# Mutating an antibody Fv against CcmA

The surface this antibody covers on the bacterial cell shape protein CcmA is made of β-strands and the loops beside them. At one side, acidic side chains lie near a threonine. Further along come an alanine and a lysine, and then a patch where valines sit among polar and charged residues.

The target sequence is: MFGNKTTQGSAAPQTAHIGANIRIKGEIDSPEHVFLAGSLDGDITCDQLTVDDTGRVKGKITAKLAVIDGHVDGDIVVERLQIKSKATVKGSLTYKSIEVAEGAQIDGNFVQVIQKPQKEGVALPKTEK

The starting Fv is: VH: QVQLQESGPGLVKPSETLSLTCTVSGFSVVLRDLHWVRQAPGKGLEWLGVINMFEQTHYNTPFTSRLTISVDTSKNQFSLKLSSVTAADTAVYYCARMLSDALDHWGQGTLVTVSS VL: EIVLTQSPDFQSVTPKEKVTITCRASQSVDSRLHWYQQKPDQSPKLLIKHASTLHSGIPSRFSGSGSGTDFTLTINSLEAEDAATYYCQQSYTSSLTFGQGTKLEIK

The predicted pose of the binder on its target:
């Protein structure tokens, strides 16, 4: 019996790391985390996105969580959006929740999606008879 | 490997509700726009509607009063209900996912016949 | 509603020939127009996205061009397996629409 690992080892979630000197023209479709310090001309869909302060996106971002510290020219559709103080964003922002740091430059529309509680499905309140 | 598969009854009586489920694998229903499309025998493709990652729906205008699209994130499935069906609703029904604005993966399709 | 009109509706073609199919939109859809192939008793298959971008795994004999209202799908050297119905589809609006289809048959 090889022993239990008492610490989280090398099985951490995979993160695609796109370095600052990389330029991509195309689409990124990842079920995991993406750290973008380079440039993307195209769309990206992933679970969690970080656009580093050197990162640039021209295209649509779709994610559960996006942390923007760089430049985005395009639409952002996420559940949770964090825009850091060095960020520049041009486009429509669609989100359930948003945090915008002082100093961020945003030119576009803010569209908040109002989330209704539906974890149990819509089990109608039949108990009120 | 992205896969979508429709399931449900192949025969539905007039005036009843057509109900289909799309089971997906290789991606999460949470992060994609999910579509239903149908094709009557010998006819072209007809878009029915979409459900997005926020569970918001948009339906093709003729279907707004009869169509419900929903998602079950725990089963990685989404579904279609079409009420008050007639023979005109006989078609092959496809589920499809949208990636980068295009329907890049489709289910195999399931024929639903509306007949007494 | 954006109406997509394809031409021709039907074409019988000889192998190795160049085939051109057009799609005209009732209003501008920019480059948000896509092409699909449907063989008999099969699901549609994405060929071209955003007017001119070849989808992964699609043979290079397929190409697309156009923007605005006028779009073209080209098959540069037709093969027997290309006998199918071809559809254009716009995603410019949230209400997607398809062209009526173009059926290609081999002579």
């Amino acid at each position: 019996m090889f022993g239990n690992k008492t610490t989280q080892g090398s099985a951490a979630p995979q993160t695609a790391h796109i370095g600052a000197n990389i330029r991509i023209k195309g689409e990124i479709d990842s079920p995991e985390h993406v750290f973008l310090a380079g440039s993307l001309d195209g769309d990206i869909t992933c679970d969690q996105l970080t656009v580093d302060d050197t990162g640039r996106v021209k295209g649509k971002i779709t994610a559960k969580l996006a942390v923007i510290d760089g430049h985005v020219d395009g639409d952002i559709v996420v559940e949770r959006l964090q825009i850091k103080s060095k960020a520049t964003v041009k486009g429509s922002l669609t989100y359930k929740s948003i945090e915008v740091a002082e100093g961020a430059q945003i030119d576009g529309n803010f569209v908040q999606v109002i989330q209704k509680p539906q974890k149990e499905g819509v089990a109608l309140p039949k108990t009120e008879k | 490997q992205v896969q979508l598969q429709e399931s449900g009854p192949g025969l539905v009586k007039p005036s009843e509700t057509l109900s289909l489920t799309c089971t997906v694998s290789g991606f999460s229903v949470v992060l994609r726009d999910l579509h239903w499309v149908r094709q009557a025998p010998g006819k072209g493709l007809e878009w029915l509607g979409v459900i997005n990652m926020f569970e918001q729906t948009h339906y093709n205008t003729p279907f707004t009063s009869r169509l419900t699209i929903s998602v079950d994130t725990s089963k990685n499935q989404f579904s279609l209900k079409l009420s008050s069906v007639t023979a005109a609703d006989t078609a092959v029904y496809y589920c499809a996912r949208m990636l980068s604005d295009a329907l890049d993966h489709w289910g195999q399709g399931t024929l639903v016949t509306v007949s007494s | 509603e954006i109406v997509l009109t394809q031409s021709p509706d039907f074409q019988s073609v000889t192998p190795k020939e160049k085939v051109t199919i057009t799609c005209r939109a009732s209003q501008s859809v920019d480059s948000r127009l896509h092409w699909y192939q449907q063989k008999p008793d099969q699901s549609p298959k994405l060929l071209i996205k955003h007017a001119s971008t070849l989808h992964s795994g699609i043979p290079s004999r397929f190409s697309g061009s156009g923007s605005g209202t006028d779009f073209t799908l080209t098959i540069n050297s037709l093969e027997a397996e290309d006998a199918a119905t071809y559809y254009c589809q716009q995603s410019y609006t949230s209400s997607l629409t398809f062209g009526q289809g173009t059926k290609l048959e081999i002579k």

All structures and binding changes here come from computational modelling, and none is measured. Binder residues are marked HC for the heavy chain or LC for the light chain, and numbering runs sequentially along each chain rather than following an antibody scheme.

In the starting model, HC R32 and HC R97 form salt bridges with target D29, while target E27 takes a salt bridge from LC K49 and a hydrogen bond from HC S100. HC V30 rests against target K64, and HC L31 against target A63 and K64. HC F54 lies across the valine patch.

## HC L31→Q

The first variant is HC L31→Q, in CDR-H1, and predicted binding is greatly diminished by it. Leucine sits against target A63 and K64, where a strand gives way to a loop. Glutamine offers a polar amide in place of that branched hydrocarbon, which may suit an alanine methyl and a lysine's aliphatic stem poorly. The variant cannot be placed reliably on the target, however, so there are no new contacts to compare. The starting design remains the running best.

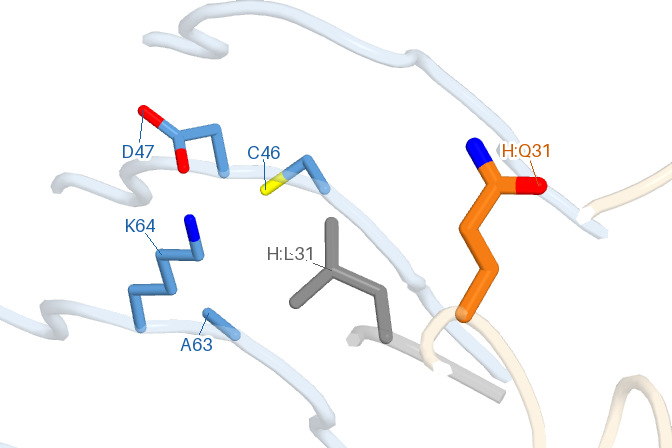
HC L31→Q is shown with the old side chain in gray, the new one in orange, and target C46, D47, A63 and K64 in blue. Only one of the repeated predictions is pictured each time, with dashes for its possible hydrogen bonds; the discussion ignores those that don't recur across predictions.

## HC L99→F

Following HC L99→F, in CDR-H3, predicted binding is enhanced. Leucine only grazes target D29 and T45, whereas phenylalanine lies against both and reaches target E27. The pose shifts, and HC L31 also comes into contact with target D47. A broad, flat ring probably covers this stretch of strand more fully than leucine can. The mutation is carried forward.

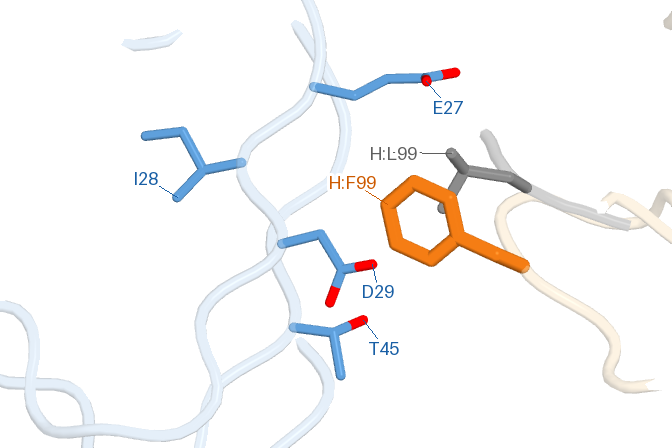
HC L99→F is shown beside target E27, I28, D29 and T45.

## HC F54→L

For HC F54→L, in CDR-H2, the prediction is that binding goes down. The phenyl ring spans target V77, V78, E79, T94, K96 and V113, and leucine keeps all of these except V78. As the Fv resettles, HC M53 meets target T62 and A63, and HC Q56 meets target V113, but these additions apparently do not make up for the ring. The running best keeps phenylalanine.

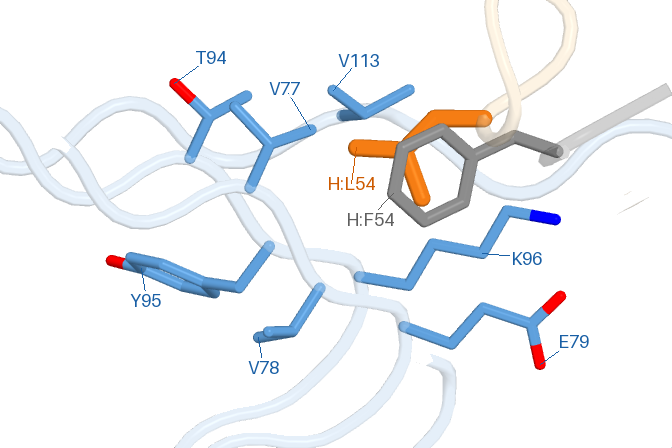
HC F54→L is shown among target V77, V78, E79, T94, K96 and V113.

## LC K49→N

With the framework mutation LC K49→N, the Fv is expected to bind more loosely. Lysine forms a salt bridge with target E27, while the shorter, neutral asparagine finds no lasting partner. The pose changes too: HC L31 trades target D47 for T45, and HC F99 trades target T45 for D43. Losing the charge pair is the likeliest cause, though the rearrangement may contribute. Lysine stays.

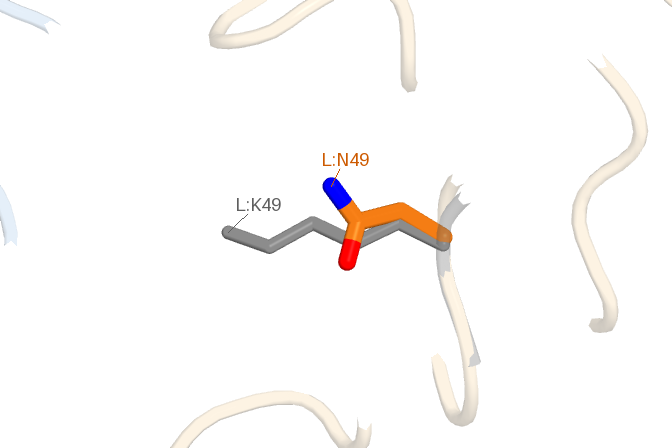
LC K49→N is shown with the old binder superimposed on the new pose.

## HC R32→H

HC R32→H, in CDR-H1, is predicted to bind more tightly than the running best. Arginine pairs with target D29 and leans on target T45. Histidine, in a shifted pose, keeps only the contact with T45, so the contacts alone do not explain the gain. One possibility is that, with HC R97 already serving target D29, a compact ring fits here more comfortably than another long cation. Histidine joins HC F99 in the running best.

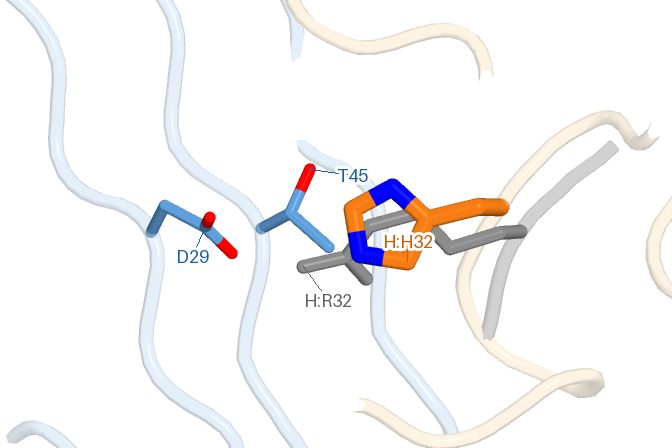
HC R32→H is shown next to target D29 and T45.

## HC F54→L alongside HC H32

Here HC F54→L is examined with HC H32 in place, and computed binding is again diminished. This time leucine loses target T94 as well as V78. Elsewhere, HC H32 gains a hydrogen bond to target D29, HC M53 touches target T62, and HC Q56 touches target V113. Seeing the same outcome in both backgrounds suggests that this patch rewards the breadth of an aromatic ring, beyond simple hydrophobicity. The mutation is dropped.

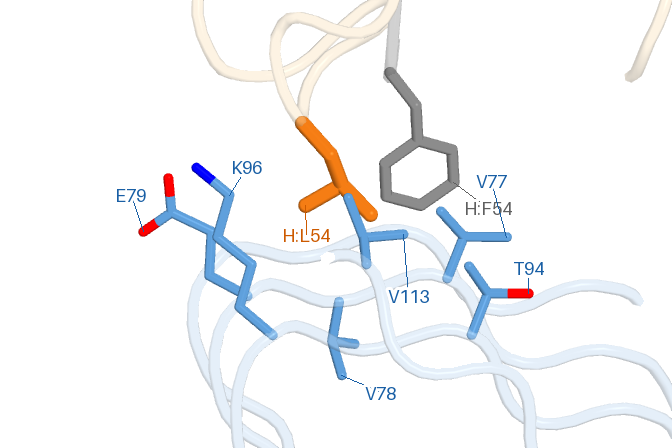
HC F54→L is shown in this background with target V77, V78, E79, T94, K96 and V113.

## HC F99→Y

Following HC F99→Y, modelled binding is reduced. Tyrosine preserves the ring's contacts with target E27, D29 and T45, and adds hydrogen bonds to the backbone of target I28 and D43 as the pose shifts. On contacts alone it looks like a gain. A hydroxyl must shed water to enter an interface, though, and the new bonds may not repay that cost or the movement needed to make them. HC F99 is retained.

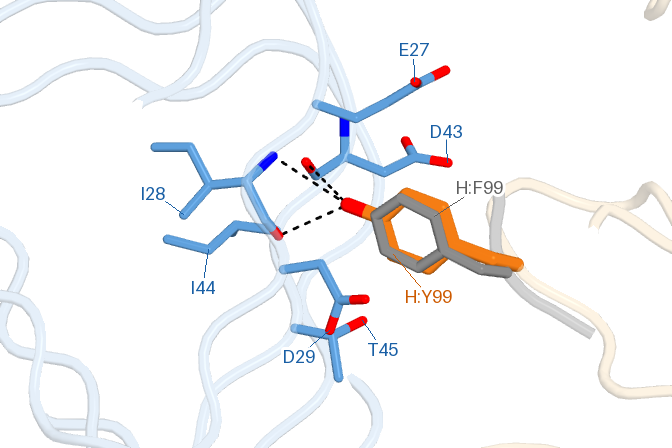
HC F99→Y is shown with target E27, I28, D29, D43 and T45.

## HC R97→N

For HC R97→N, in CDR-H3, predicted binding is sharply down. Arginine makes a salt bridge with target D29, and asparagine makes no consistent contact with the target at all. With histidine now at HC 32, this mutation removes the remaining arginine partner of that aspartate. A carboxylate left at the interface without a countercharge would plausibly account for so large a loss. The running best keeps HC R97.

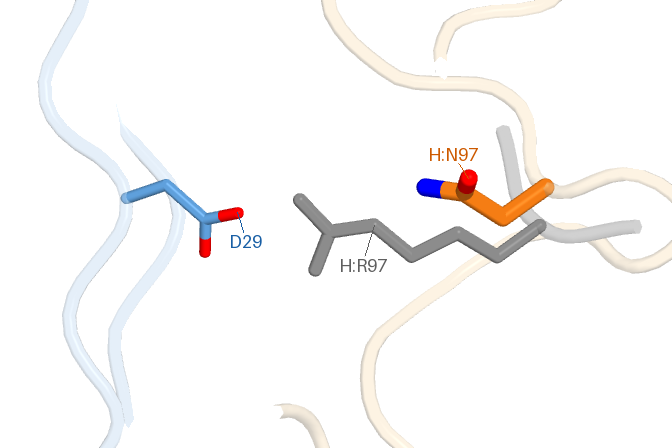
HC R97→N is shown with target D29.

## HC V30→S

Once HC V30→S is made in CDR-H1, the Fv is predicted to bind more tightly. Valine simply rests against target K64, whereas serine hydrogen bonds to it through both side chain and backbone. Next door, HC L31 regains contact with the same lysine. A small polar residue seems to let the loop engage the lysine's polar groups while leaving room for leucine to pack. Serine is carried forward with HC H32 and HC F99.

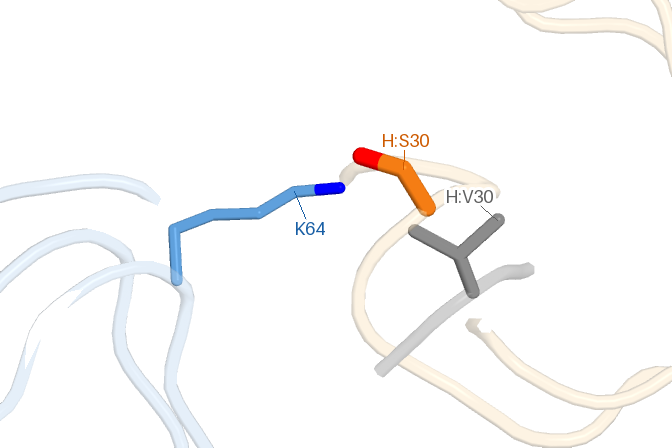
HC V30→S is shown beside target K64.

## HC L31→F

HC L31→F comes out far looser than the running best in the prediction. By now leucine nestles among target C46, D47, A63 and K64, and phenylalanine touches only D47 and K64. The pose moves, HC S30 loses its backbone hydrogen bond to target K64, and HC N52 parts from target L124. The ring is probably too bulky and rigid for the space leucine occupies, so leucine stays.

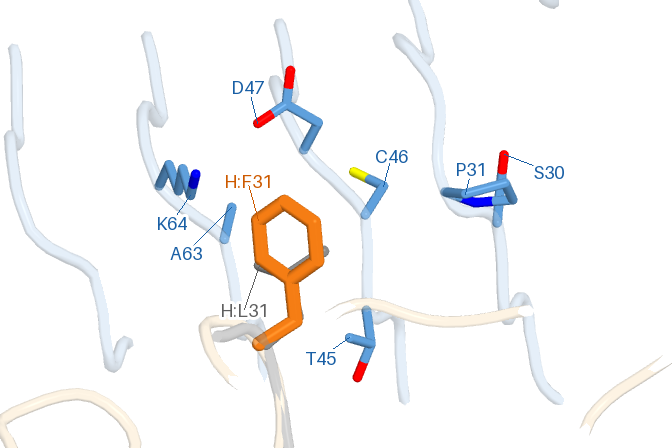
HC L31→F is shown among target C46, D47, A63, K64 and their neighbours.

## HC L31→T

Here HC L31→T is examined, and predicted binding is greatly diminished. Of leucine's partners, threonine holds only target K64, giving up C46, D47 and A63. The backbone bond from HC S30 to target K64 and the contact between HC N52 and target L124 disappear again. Threonine is likely too short and too polar. Taken with glutamine and phenylalanine, it suggests that both the shape and the nonpolar character of leucine matter. The running best is unchanged.

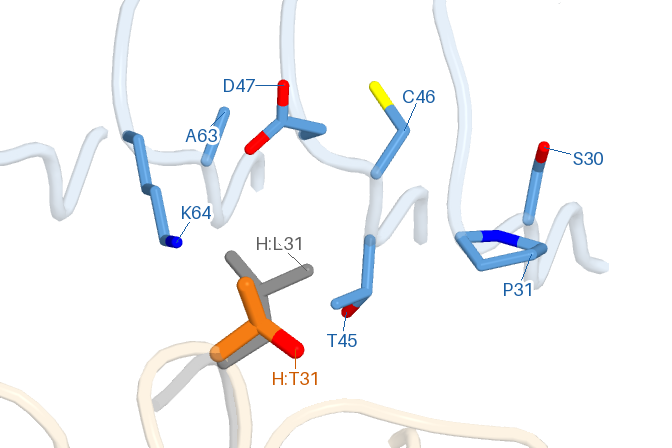
HC L31→T is shown with target residues including C46, D47, A63 and K64.

## HC F99→W

Following HC F99→W, computed binding is reduced. Tryptophan covers target E27, D29 and T45 as phenylalanine does, extends to target I28, and hydrogen bonds to T45. Meanwhile HC S30 loses its backbone bond to target K64. As with tyrosine, a larger ring with a polar group adds local contacts, but accommodating it may cost more than they return. Phenylalanine is kept.

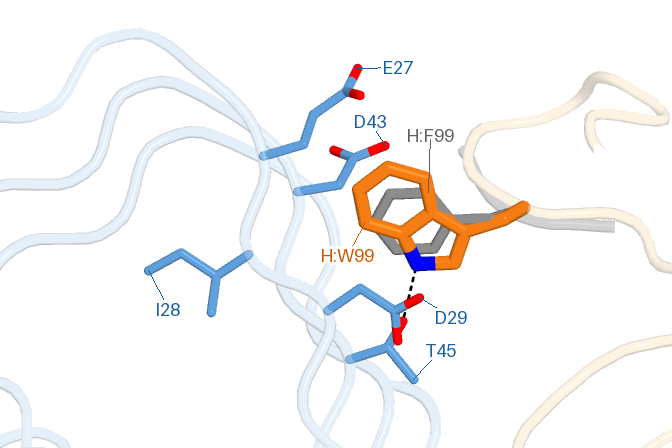
HC F99→W is shown beside target E27, I28, D29, D43 and T45.

## HC H58→Y

For HC H58→Y, in CDR-H2, predicted binding is essentially flat. Histidine lies against target V122 in the C-terminal tail, while tyrosine only brushes target P125. HC M53 picks up target T62 and HC F99 picks up target I28, but HC N52 lets go of target L124. These changes may cancel, or contacts with a probably flexible tail may count for little. The running best keeps histidine.

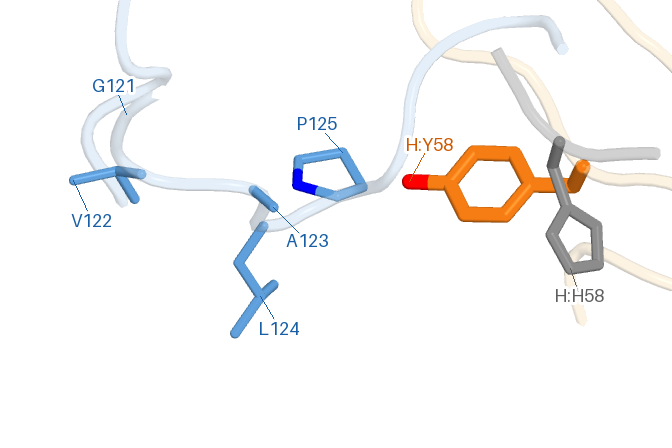
HC H58→Y is shown along target G121, V122, A123, L124 and P125.

## HC S100→F

With HC S100→F in CDR-H3, the Fv is expected to bind much more loosely. Serine hydrogen bonds to target E27 and D43 and tucks against D43. Phenylalanine touches both acids, but its ring cannot replace those bonds. The pose shifts, and the backbone bond from HC S30 to target K64 is lost, along with the contact between HC N52 and target L124. Pressing a bulky nonpolar group against carboxylates that have lost their donor is the probable penalty. Serine stays.

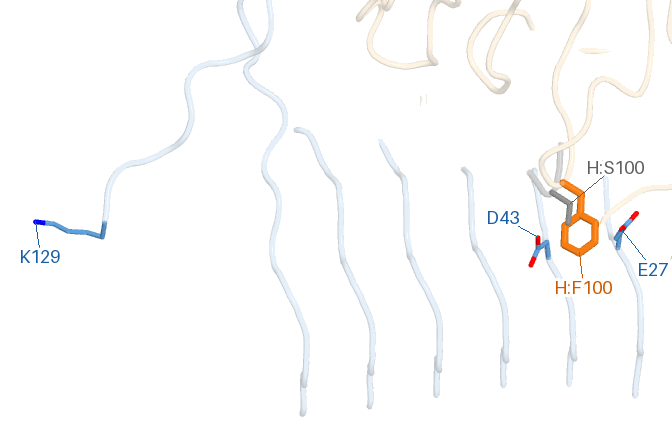
HC S100→F is shown with target E27, D43 and K129.

## HC V30→S, R32→H and L99→F together

The best design overall carries these three heavy-chain mutations and is predicted to bind far better than the start. Confidence in its modelled interface is moderate, so individual contacts deserve some caution.

Its sequence is: VH: QVQLQESGPGLVKPSETLSLTCTVSGFSVSLHDLHWVRQAPGKGLEWLGVINMFEQTHYNTPFTSRLTISVDTSKNQFSLKLSSVTAADTAVYYCARMFSDALDHWGQGTLVTVSS VL: EIVLTQSPDFQSVTPKEKVTITCRASQSVDSRLHWYQQKPDQSPKLLIKHASTLHSGIPSRFSGSGSGTDFTLTINSLEAEDAATYYCQQSYTSSLTFGQGTKLEIK

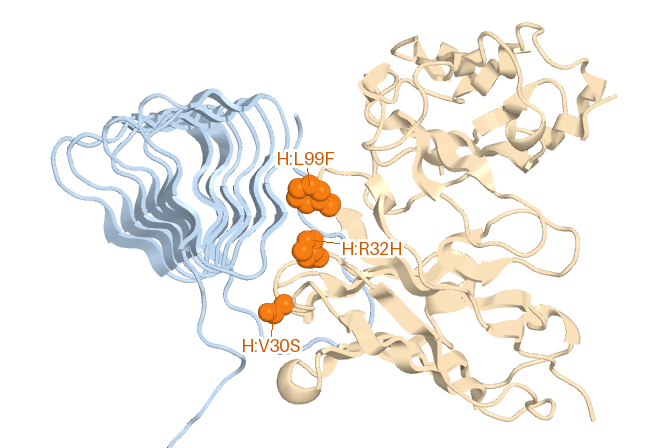
The final complex is shown with the target in pale blue, the binder in pale orange, and the side chains that differ from the start as orange spheres.

At the acidic side of this surface, the predictions favor specific partners: arginine at HC 97 for target D29, lysine at LC 49 for target E27, and a small hydrogen bond donor at HC 100 for target E27 and D43. More positive charge is not automatically better, since histidine is preferred to arginine at HC 32. Phenylalanine is favored at HC 99, over leucine, tyrosine and tryptophan, and also at HC 54, across the valine patch. Around target K64, the preferred pairing is serine at HC 30 with leucine at HC 31, while HC 58, out by the tail, appears less particular.

The predictions argue most strongly against putting a polar or bulky residue at HC 31, removing the charge at HC 97, or placing a large hydrophobe at HC 100. They favor side chains that match the size and polarity of their sites, even over ones that make more contacts.